The target was a glutaredoxin domain-containing protein from Actinomycetes, or possibly one domain of it. Its site was a largely helical surface with adjoining loops, where exposed hydrophobic side chains lay among several arginines.

Target sequence: MVAPRMRTVPVAIYGHRWCGITQLIRRALDRAGIGYDYVDLDEHPSVYSRLEALTSGRLRTPVVHIDGEWLMEPSLRQVQAVLARHGVRL

Starting design, a 91-residue minibinder: DKKFTEEELFEIVDIILDAFLLLAELNPDLIDEYEGQFKDFSNTLASYKKKRTDRDTTRNFIERFLENTRSLFLDGDDYDDYLEKIEKILQ

Predicted starting complex, target first:
């Protein structure tokens, strides 16, 4: 977490530890000093089951949630674009 | 050791990700290509971990990936730094 910010955009990532896109998104956020919650779906099967239910079995991971916007299997470019709309730059 | 530890593999991945993210800053139009190459690399590593692939086989795969990414670097010194960091772990 970057200590000097008064407010941050809430970011959560739901994914698998050995998923390349999950690793890429997390590293990009870490390098930019952007805080996020990470939920490892291999360690939290109840969360995985709920995401499957909410997507009617069409879940594609990682799932990235940015201040009310839900992204399913996004590219880094898509994550950058959503963050930019919320005033956060990668 | 007969296998890389998870910590060693994640350290290698972090170095590759740092390099690719810096390259994407220099060449934003290529970010999807860098992402695609990393996705393929990471999928193979995940498979090797699941199969408990030995250290030599894993090292050879990583070294081939490093060689195949050489052309992405505009500056040979930047490539040499990237290579040196990873080679220390591969020993």
């Amino acid at each position: 977490m970057v200590a000097p910010r008064m407010r941050t955009v809430p970011v959560a990532i739901y994914g698998h530890r050995w998923c390349g896109i999950t690793q890429l998104i997390r590293r990009a956020l870490d390098r930019a000093g952007i805080g996020y919650d990470y939920v490892d779906l291999d360690e939290h099967p109840s969360v995985y089951s709920r995401l499957e239910a909410l997507t009617s079995g069409r879940l594609r991971t990682p799932v990235v949630h940015i201040d009310g916007e839900w992204l399913m299997e996004p590219s880094l470019r898509q994550v950058q674009a959503v963050l930019a709309r919320h005033g956060v730059r990668l | 050791d007969k296998k890389f530890t998870e910590e060693e593999l994640f350290e290698i991945v972090d170095i590759i990700l740092d390099a690719f993210l810096l390259l994407a800053e220099l060449n934003p139009d290529l970010i999807d290509e860098y992402e695609g190459q990393f996705k393929d690399f990471s999928n193979t590593l995940a498979s090797y971990k699941k199969k408990r692939t030995d250290r030599d086989t894993t090292r050879n795969f990583i070294e081939r990936f490093l060689e195949n990414t050489r052309s992405l670097f505009l500056d040979g010194d930047d490539y040499d730094d990237y290579l040196e960091k990873i080679e220390k772990i591969l020993q």

The binder's first two helices lay across the target from Arg17 to Arg31 and reached the segment from Glu73 to Arg77. Every structure and outcome here was computed, and none was measured. Each trial was made from, and compared with, the parent, meaning the best design so far.

## Trial 1: D14S

Asp14, in the binder's first helix, rested against target Arg27. Replacing it with serine was expected to reduce affinity. Ser14 made no steady contact, and binder Leu22 and Ser42 lost their contacts with target Arg31 and Gly20. A carboxylate probably suited the neighboring arginine better than a small neutral hydroxyl.

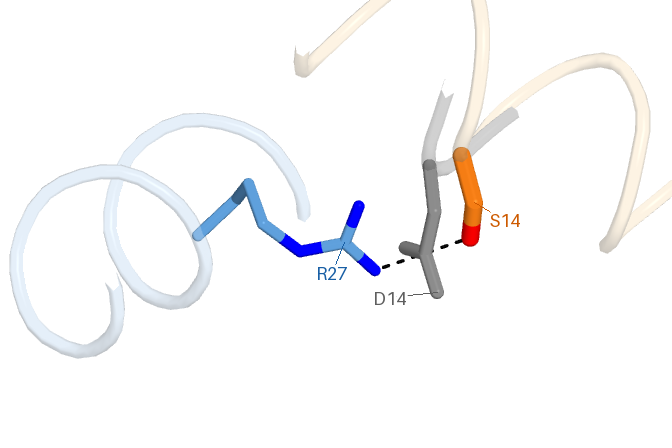
D14S beside target Arg27, with the old side chain in gray, the new one in orange and target residues in blue. Each close-up shows one of several predicted models, with close polar atoms joined by dashes; the discussion ignores those that don't recur across predictions.

## Trial 2: L9Y+F38P

Binder Leu9 packed against target Trp18, while Phe38, in the second helix, covered target Gly20 and Leu24. Together, the replacements were expected to reduce affinity sharply. No reliable pose emerged. Proline lacks a backbone NH and may have disrupted the helix, but its effect could not be separated from the tyrosine's.

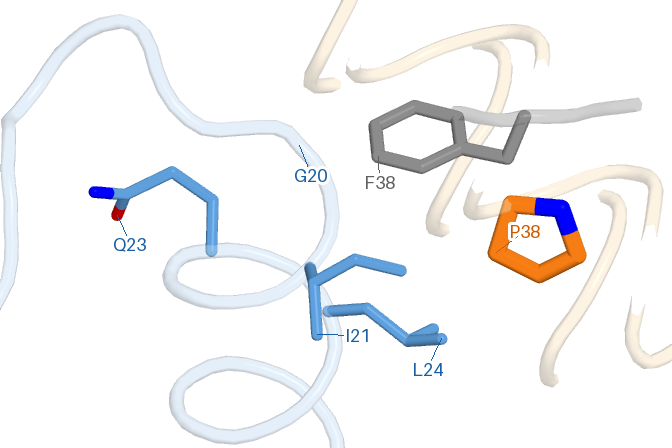
F38P with target Gly20, Ile21, Gln23 and Leu24.

## Trial 3: E35Y+A46L

Binder Glu35 lay against target Ile21, Leu24 and Ser75 and hydrogen-bonded to the backbone of Leu76. Binder Ala46 only grazed target Trp18. A large reduction in affinity was expected for this pair, and the binder could not be placed with confidence. Tyrosine may have been unable to reproduce the backbone hydrogen bond, though leucine could also have crowded the tryptophan.

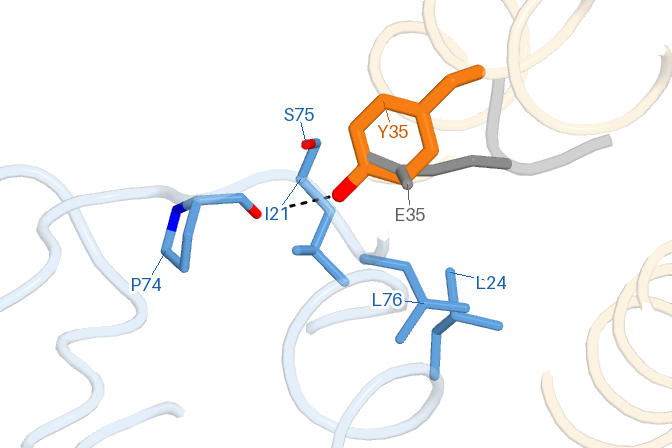
E35Y with target Ile21, Leu24, Pro74, Ser75 and Leu76.

## Trial 4: L9I

This replacement exchanged binder Leu9, on target Trp18, for its isomer. Expected affinity was essentially unchanged, and the parent was retained. Ile9 still met the ring, although binder Leu22 lost target Arg31 and Ser42 lost its bond to Gly20. A branched hydrocarbon of equal size apparently served about as well.

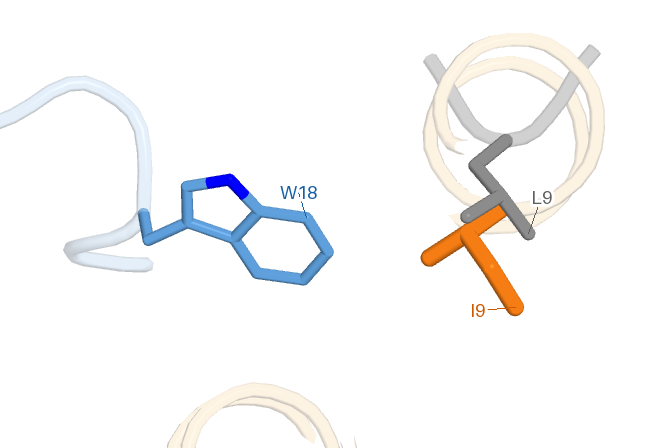
L9I beside target Trp18.

## Trial 5: E35F+K39F

Here the binder gave up Glu35, with its bond to the target's Leu76 backbone, and Lys39, which lay on target Ile21 and formed a salt bridge with Glu73. The phenylalanines were expected to reduce affinity greatly. The resulting pose was uncertain. Neither ring could supply the polar interactions it displaced, a plausible cause that could not be assigned to either position alone.

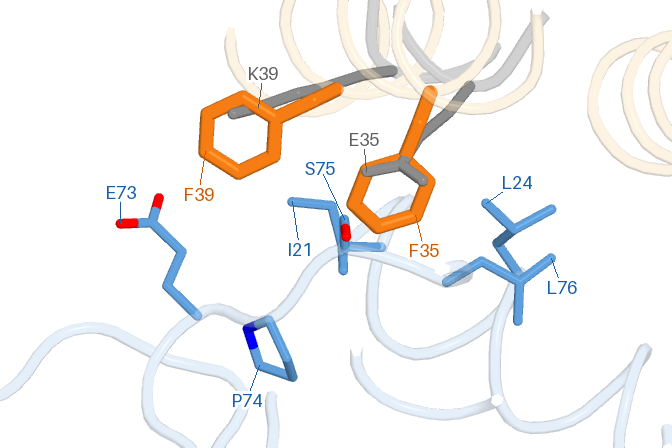
E35F+K39F with target Ile21, Leu24, Glu73, Pro74, Ser75 and Leu76.

## Trial 6: I31L

Ile31, early in the binder's second helix, touched target Leu76. Leucine here was expected to enhance affinity, and this design became the parent. Leu31 reached target Arg77 as well as Leu76. Elsewhere, binder Ser42 gained a hydrogen bond to target Gln23, while Lys39 lost its salt bridge with Glu73. Moving the branch one carbon outward probably let the side chain reach the arginine's aliphatic stem, and leucine also favors helices.

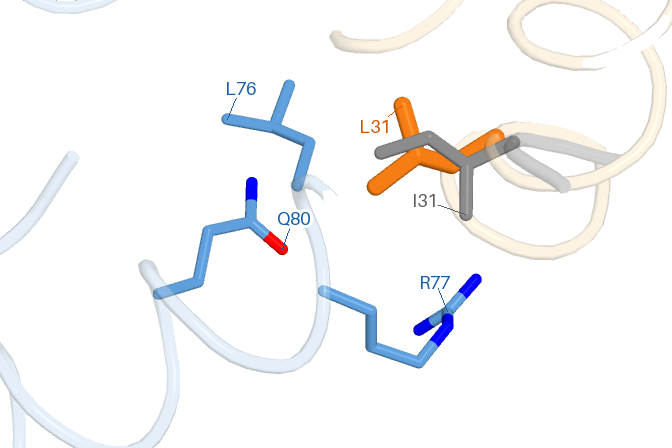
I31L with target Leu76, Arg77 and Gln80.

## Trial 7: L21Q

Leu21, in the binder's first helix, nestled among target Leu24, Arg27, Ala28 and Arg31. With glutamine in its place, affinity was expected to fall steeply, and no dependable pose was found. Leucine, alanine and the arginine stems offered a largely nonpolar surface, where an amide would probably shed water without adequate compensation.

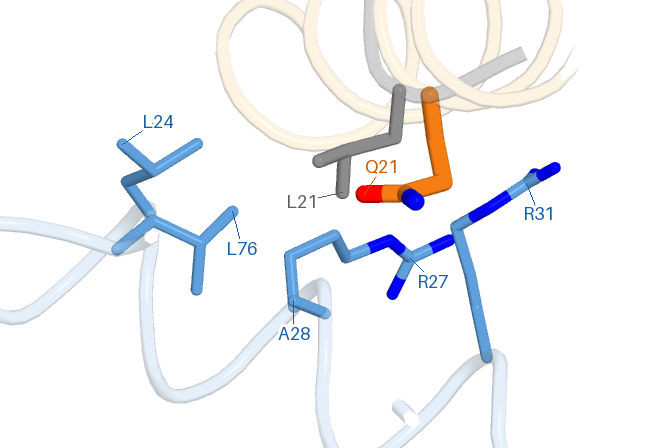
L21Q laid onto the earlier design's pose, with target Leu24, Arg27, Ala28, Arg31 and Leu76.

## Trial 8: E35Q

Binder Glu35, the partner of the target's Leu76 backbone, was now replaced alone by its amide. Even this was expected to reduce affinity severely, leaving no credible pose. Glutamine kept the length but removed the charge, which suggested that the carboxylate itself mattered, perhaps as a stronger acceptor for the backbone NH. The earlier aromatic replacements fitted that reading.

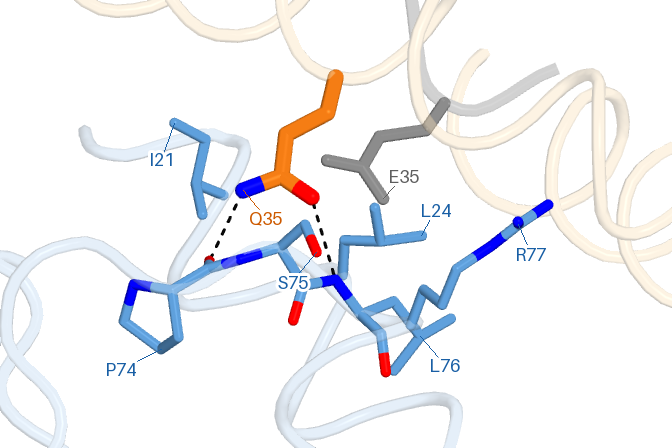
E35Q with target Ile21, Leu24, Pro74, Ser75, Leu76 and Arg77.

## Trial 9: L9A

Binder Leu9, packed against target Trp18, was shortened to alanine. The expected result was a large loss of affinity. The complex could no longer be modelled confidently. Given that isoleucine had been tolerated, a methyl group was probably too small to cover the indole or support the surrounding binder side chains.

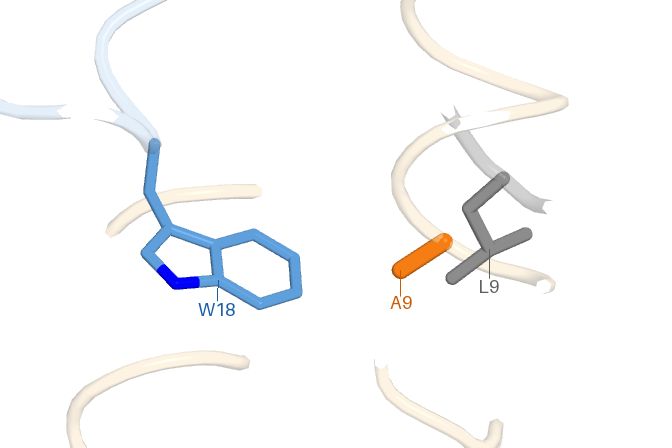
L9A beside target Trp18.

## Trial 10: D32S

Asp32, in the binder's second helix, formed a salt bridge with target Arg77. Serine was expected to reduce affinity substantially. It held no steady contact, and although binder Glu35 gained packing on target Leu76, the Asp18 salt bridge to target Arg31 and the Ser42 bond to target Gln23 disappeared. The charge pair may have helped position the whole binder.

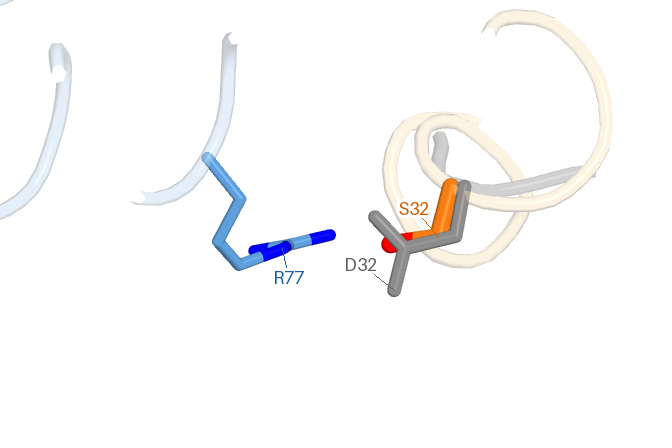
D32S beside target Arg77.

## Trial 11: F10M+G76Q

Binder Phe10 leaned on target Arg17 and Trp18, whereas Gly76, in the binder's fourth helix, had no steady target contact. The combination was expected to enhance affinity, and both replacements passed into the new parent. Met10 kept the same partners and Gln76 stayed off the interface, so the contacts did not explain the gain. Methionine may have fitted more comfortably, or glutamine may have steadied its helix, but neither was tested alone.

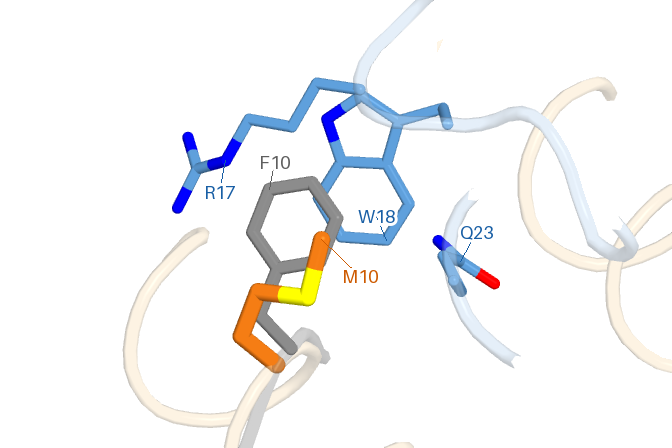
F10M with target Arg17, Trp18 and Gln23.

## Trial 12: A46P

Ala46, in the binder's second helix, only brushed target Trp18. For proline, the expectation was greatly reduced affinity. No trustworthy pose remained. With so little direct contact to lose, the likelier cause was distortion of the helix carrying binder Phe38, Ser42 and Lys49.

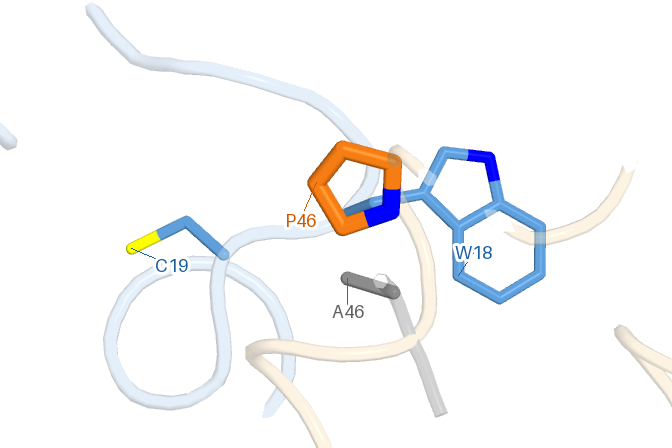
A46P laid onto the earlier design's pose, with target Trp18 and Cys19.

## Trial 13: L66V

Leu66, in the binder's third helix, made no steady contact with the target. Valine there was expected to reduce affinity by a wide margin. It was equally uninvolved, but binder Phe38 and Ser42 both lost target Gln23. The smaller, beta-branched residue may have disturbed the binder's internal packing and shifted the second helix.

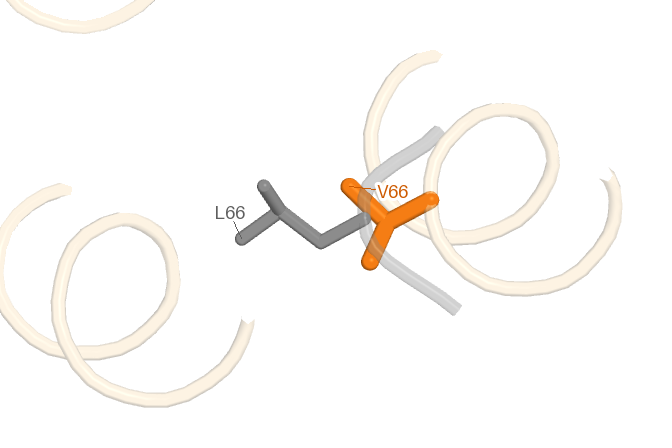
L66V, with no target residue close enough to be drawn.

## Trial 14: V13A

Val13, in the binder's first helix, lightly touched target Trp18 and Gln23. Trimming it to alanine was expected to bring a steep drop in affinity. Ala13 had no steady contact, and binder Phe38 and Ser42 again lost target Gln23. Binder Glu25 took over from Asp18 in pairing with target Arg31. Valine probably filled space that kept the neighboring contacts aligned.

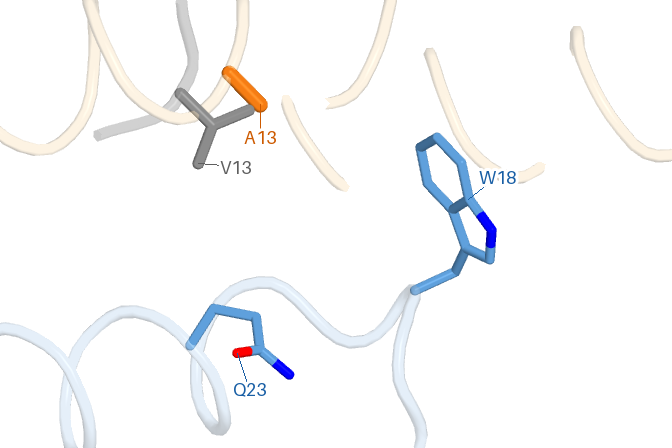
V13A with target Trp18 and Gln23.

## Trial 15: F38Y

In this parent, binder Phe38 lay against target Gly20 and Gln23. Adding a hydroxyl was expected to reduce affinity strongly. Tyr38 hydrogen-bonded to the Gly20 backbone and packed against Gly20 and Leu24. However, binder Ser42 lost its bonds to target Gly20 and Gln23, and Leu31 lost target Leu76. The hydroxyl seemed to compete with the serine and displace the helix, costing more than the new bond returned.

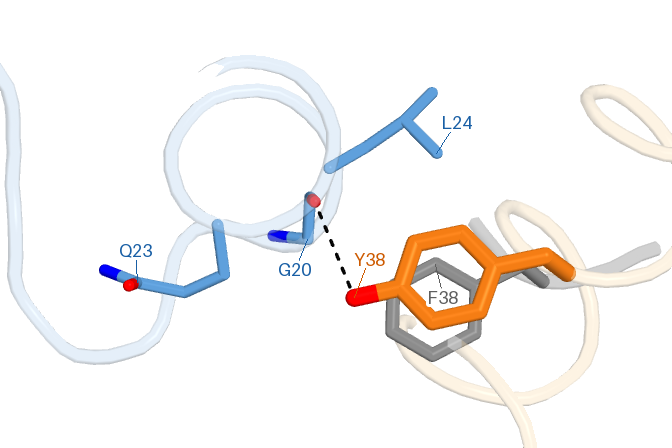
F38Y with target Gly20, Gln23 and Leu24.

## Trial 16: L9M

Binder Leu9, still against target Trp18, was replaced with methionine. Affinity was expected to be far lower. Met9 kept the ring contact, and binder Glu6, Glu25 and Phe38 gained interactions with target Trp18, Arg31 and Leu24, respectively. Meanwhile, Met10 lost target Arg17, Phe38 lost Gln23, and Ser42 lost its Gly20 bond. The flexible, unbranched chain may have supported the interface less well than leucine or isoleucine.

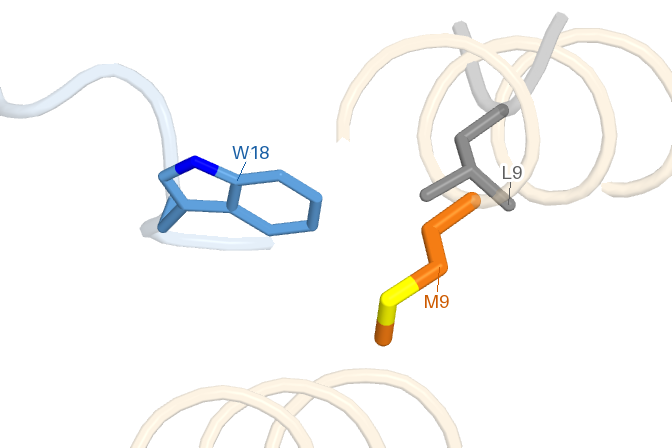
L9M beside target Trp18.

## What the target favored

The best design was I31L+F10M+G76Q, from trial 11. It had a confidently modelled interface and was expected to enhance affinity greatly over the start.

Final sequence: DKKFTEEELMEIVDIILDAFLLLAELNPDLLDEYEGQFKDFSNTLASYKKKRTDRDTTRNFIERFLENTRSLFLDQDDYDDYLEKIEKILQ

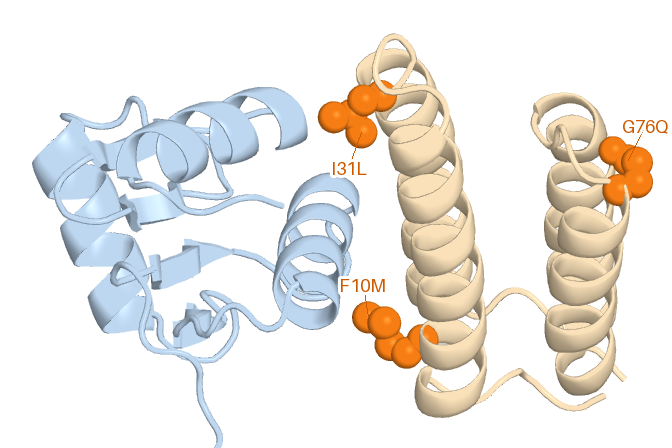
The whole final complex, with the target in pale blue, the binder in pale orange and side chains that differ from the start as orange spheres.

The predictions favored nonpolar packing bordered by acidic residues. Target Trp18 preferred leucine or isoleucine at binder position 9, with valine at 13 and Met10 alongside, though methionine's benefit was never separated from that of Gln76. The patch around target Leu24 and Ala28 favored leucine at binder position 21, and target Leu76 and Arg77 preferred leucine to isoleucine at 31. Near target Gly20, the favored arrangement was binder Phe38 with Ser42 free to hydrogen-bond.

Among polar residues, the predictions favored binder Glu35 at the target's Leu76 backbone, Asp32 opposite Arg77 and Asp14 opposite Arg27. Binder Glu6 and Asp18 also paired with target arginines and Leu17 packed on target Leu24, but these were never varied.

The predictions disfavored neutralizing the tested carboxylates, making position 21 polar, alanine or methionine at 9, tyrosine at 38 and proline in the second helix. They also argued against shrinking Val13 or Leu66, which appeared to support the interface despite little or no target contact.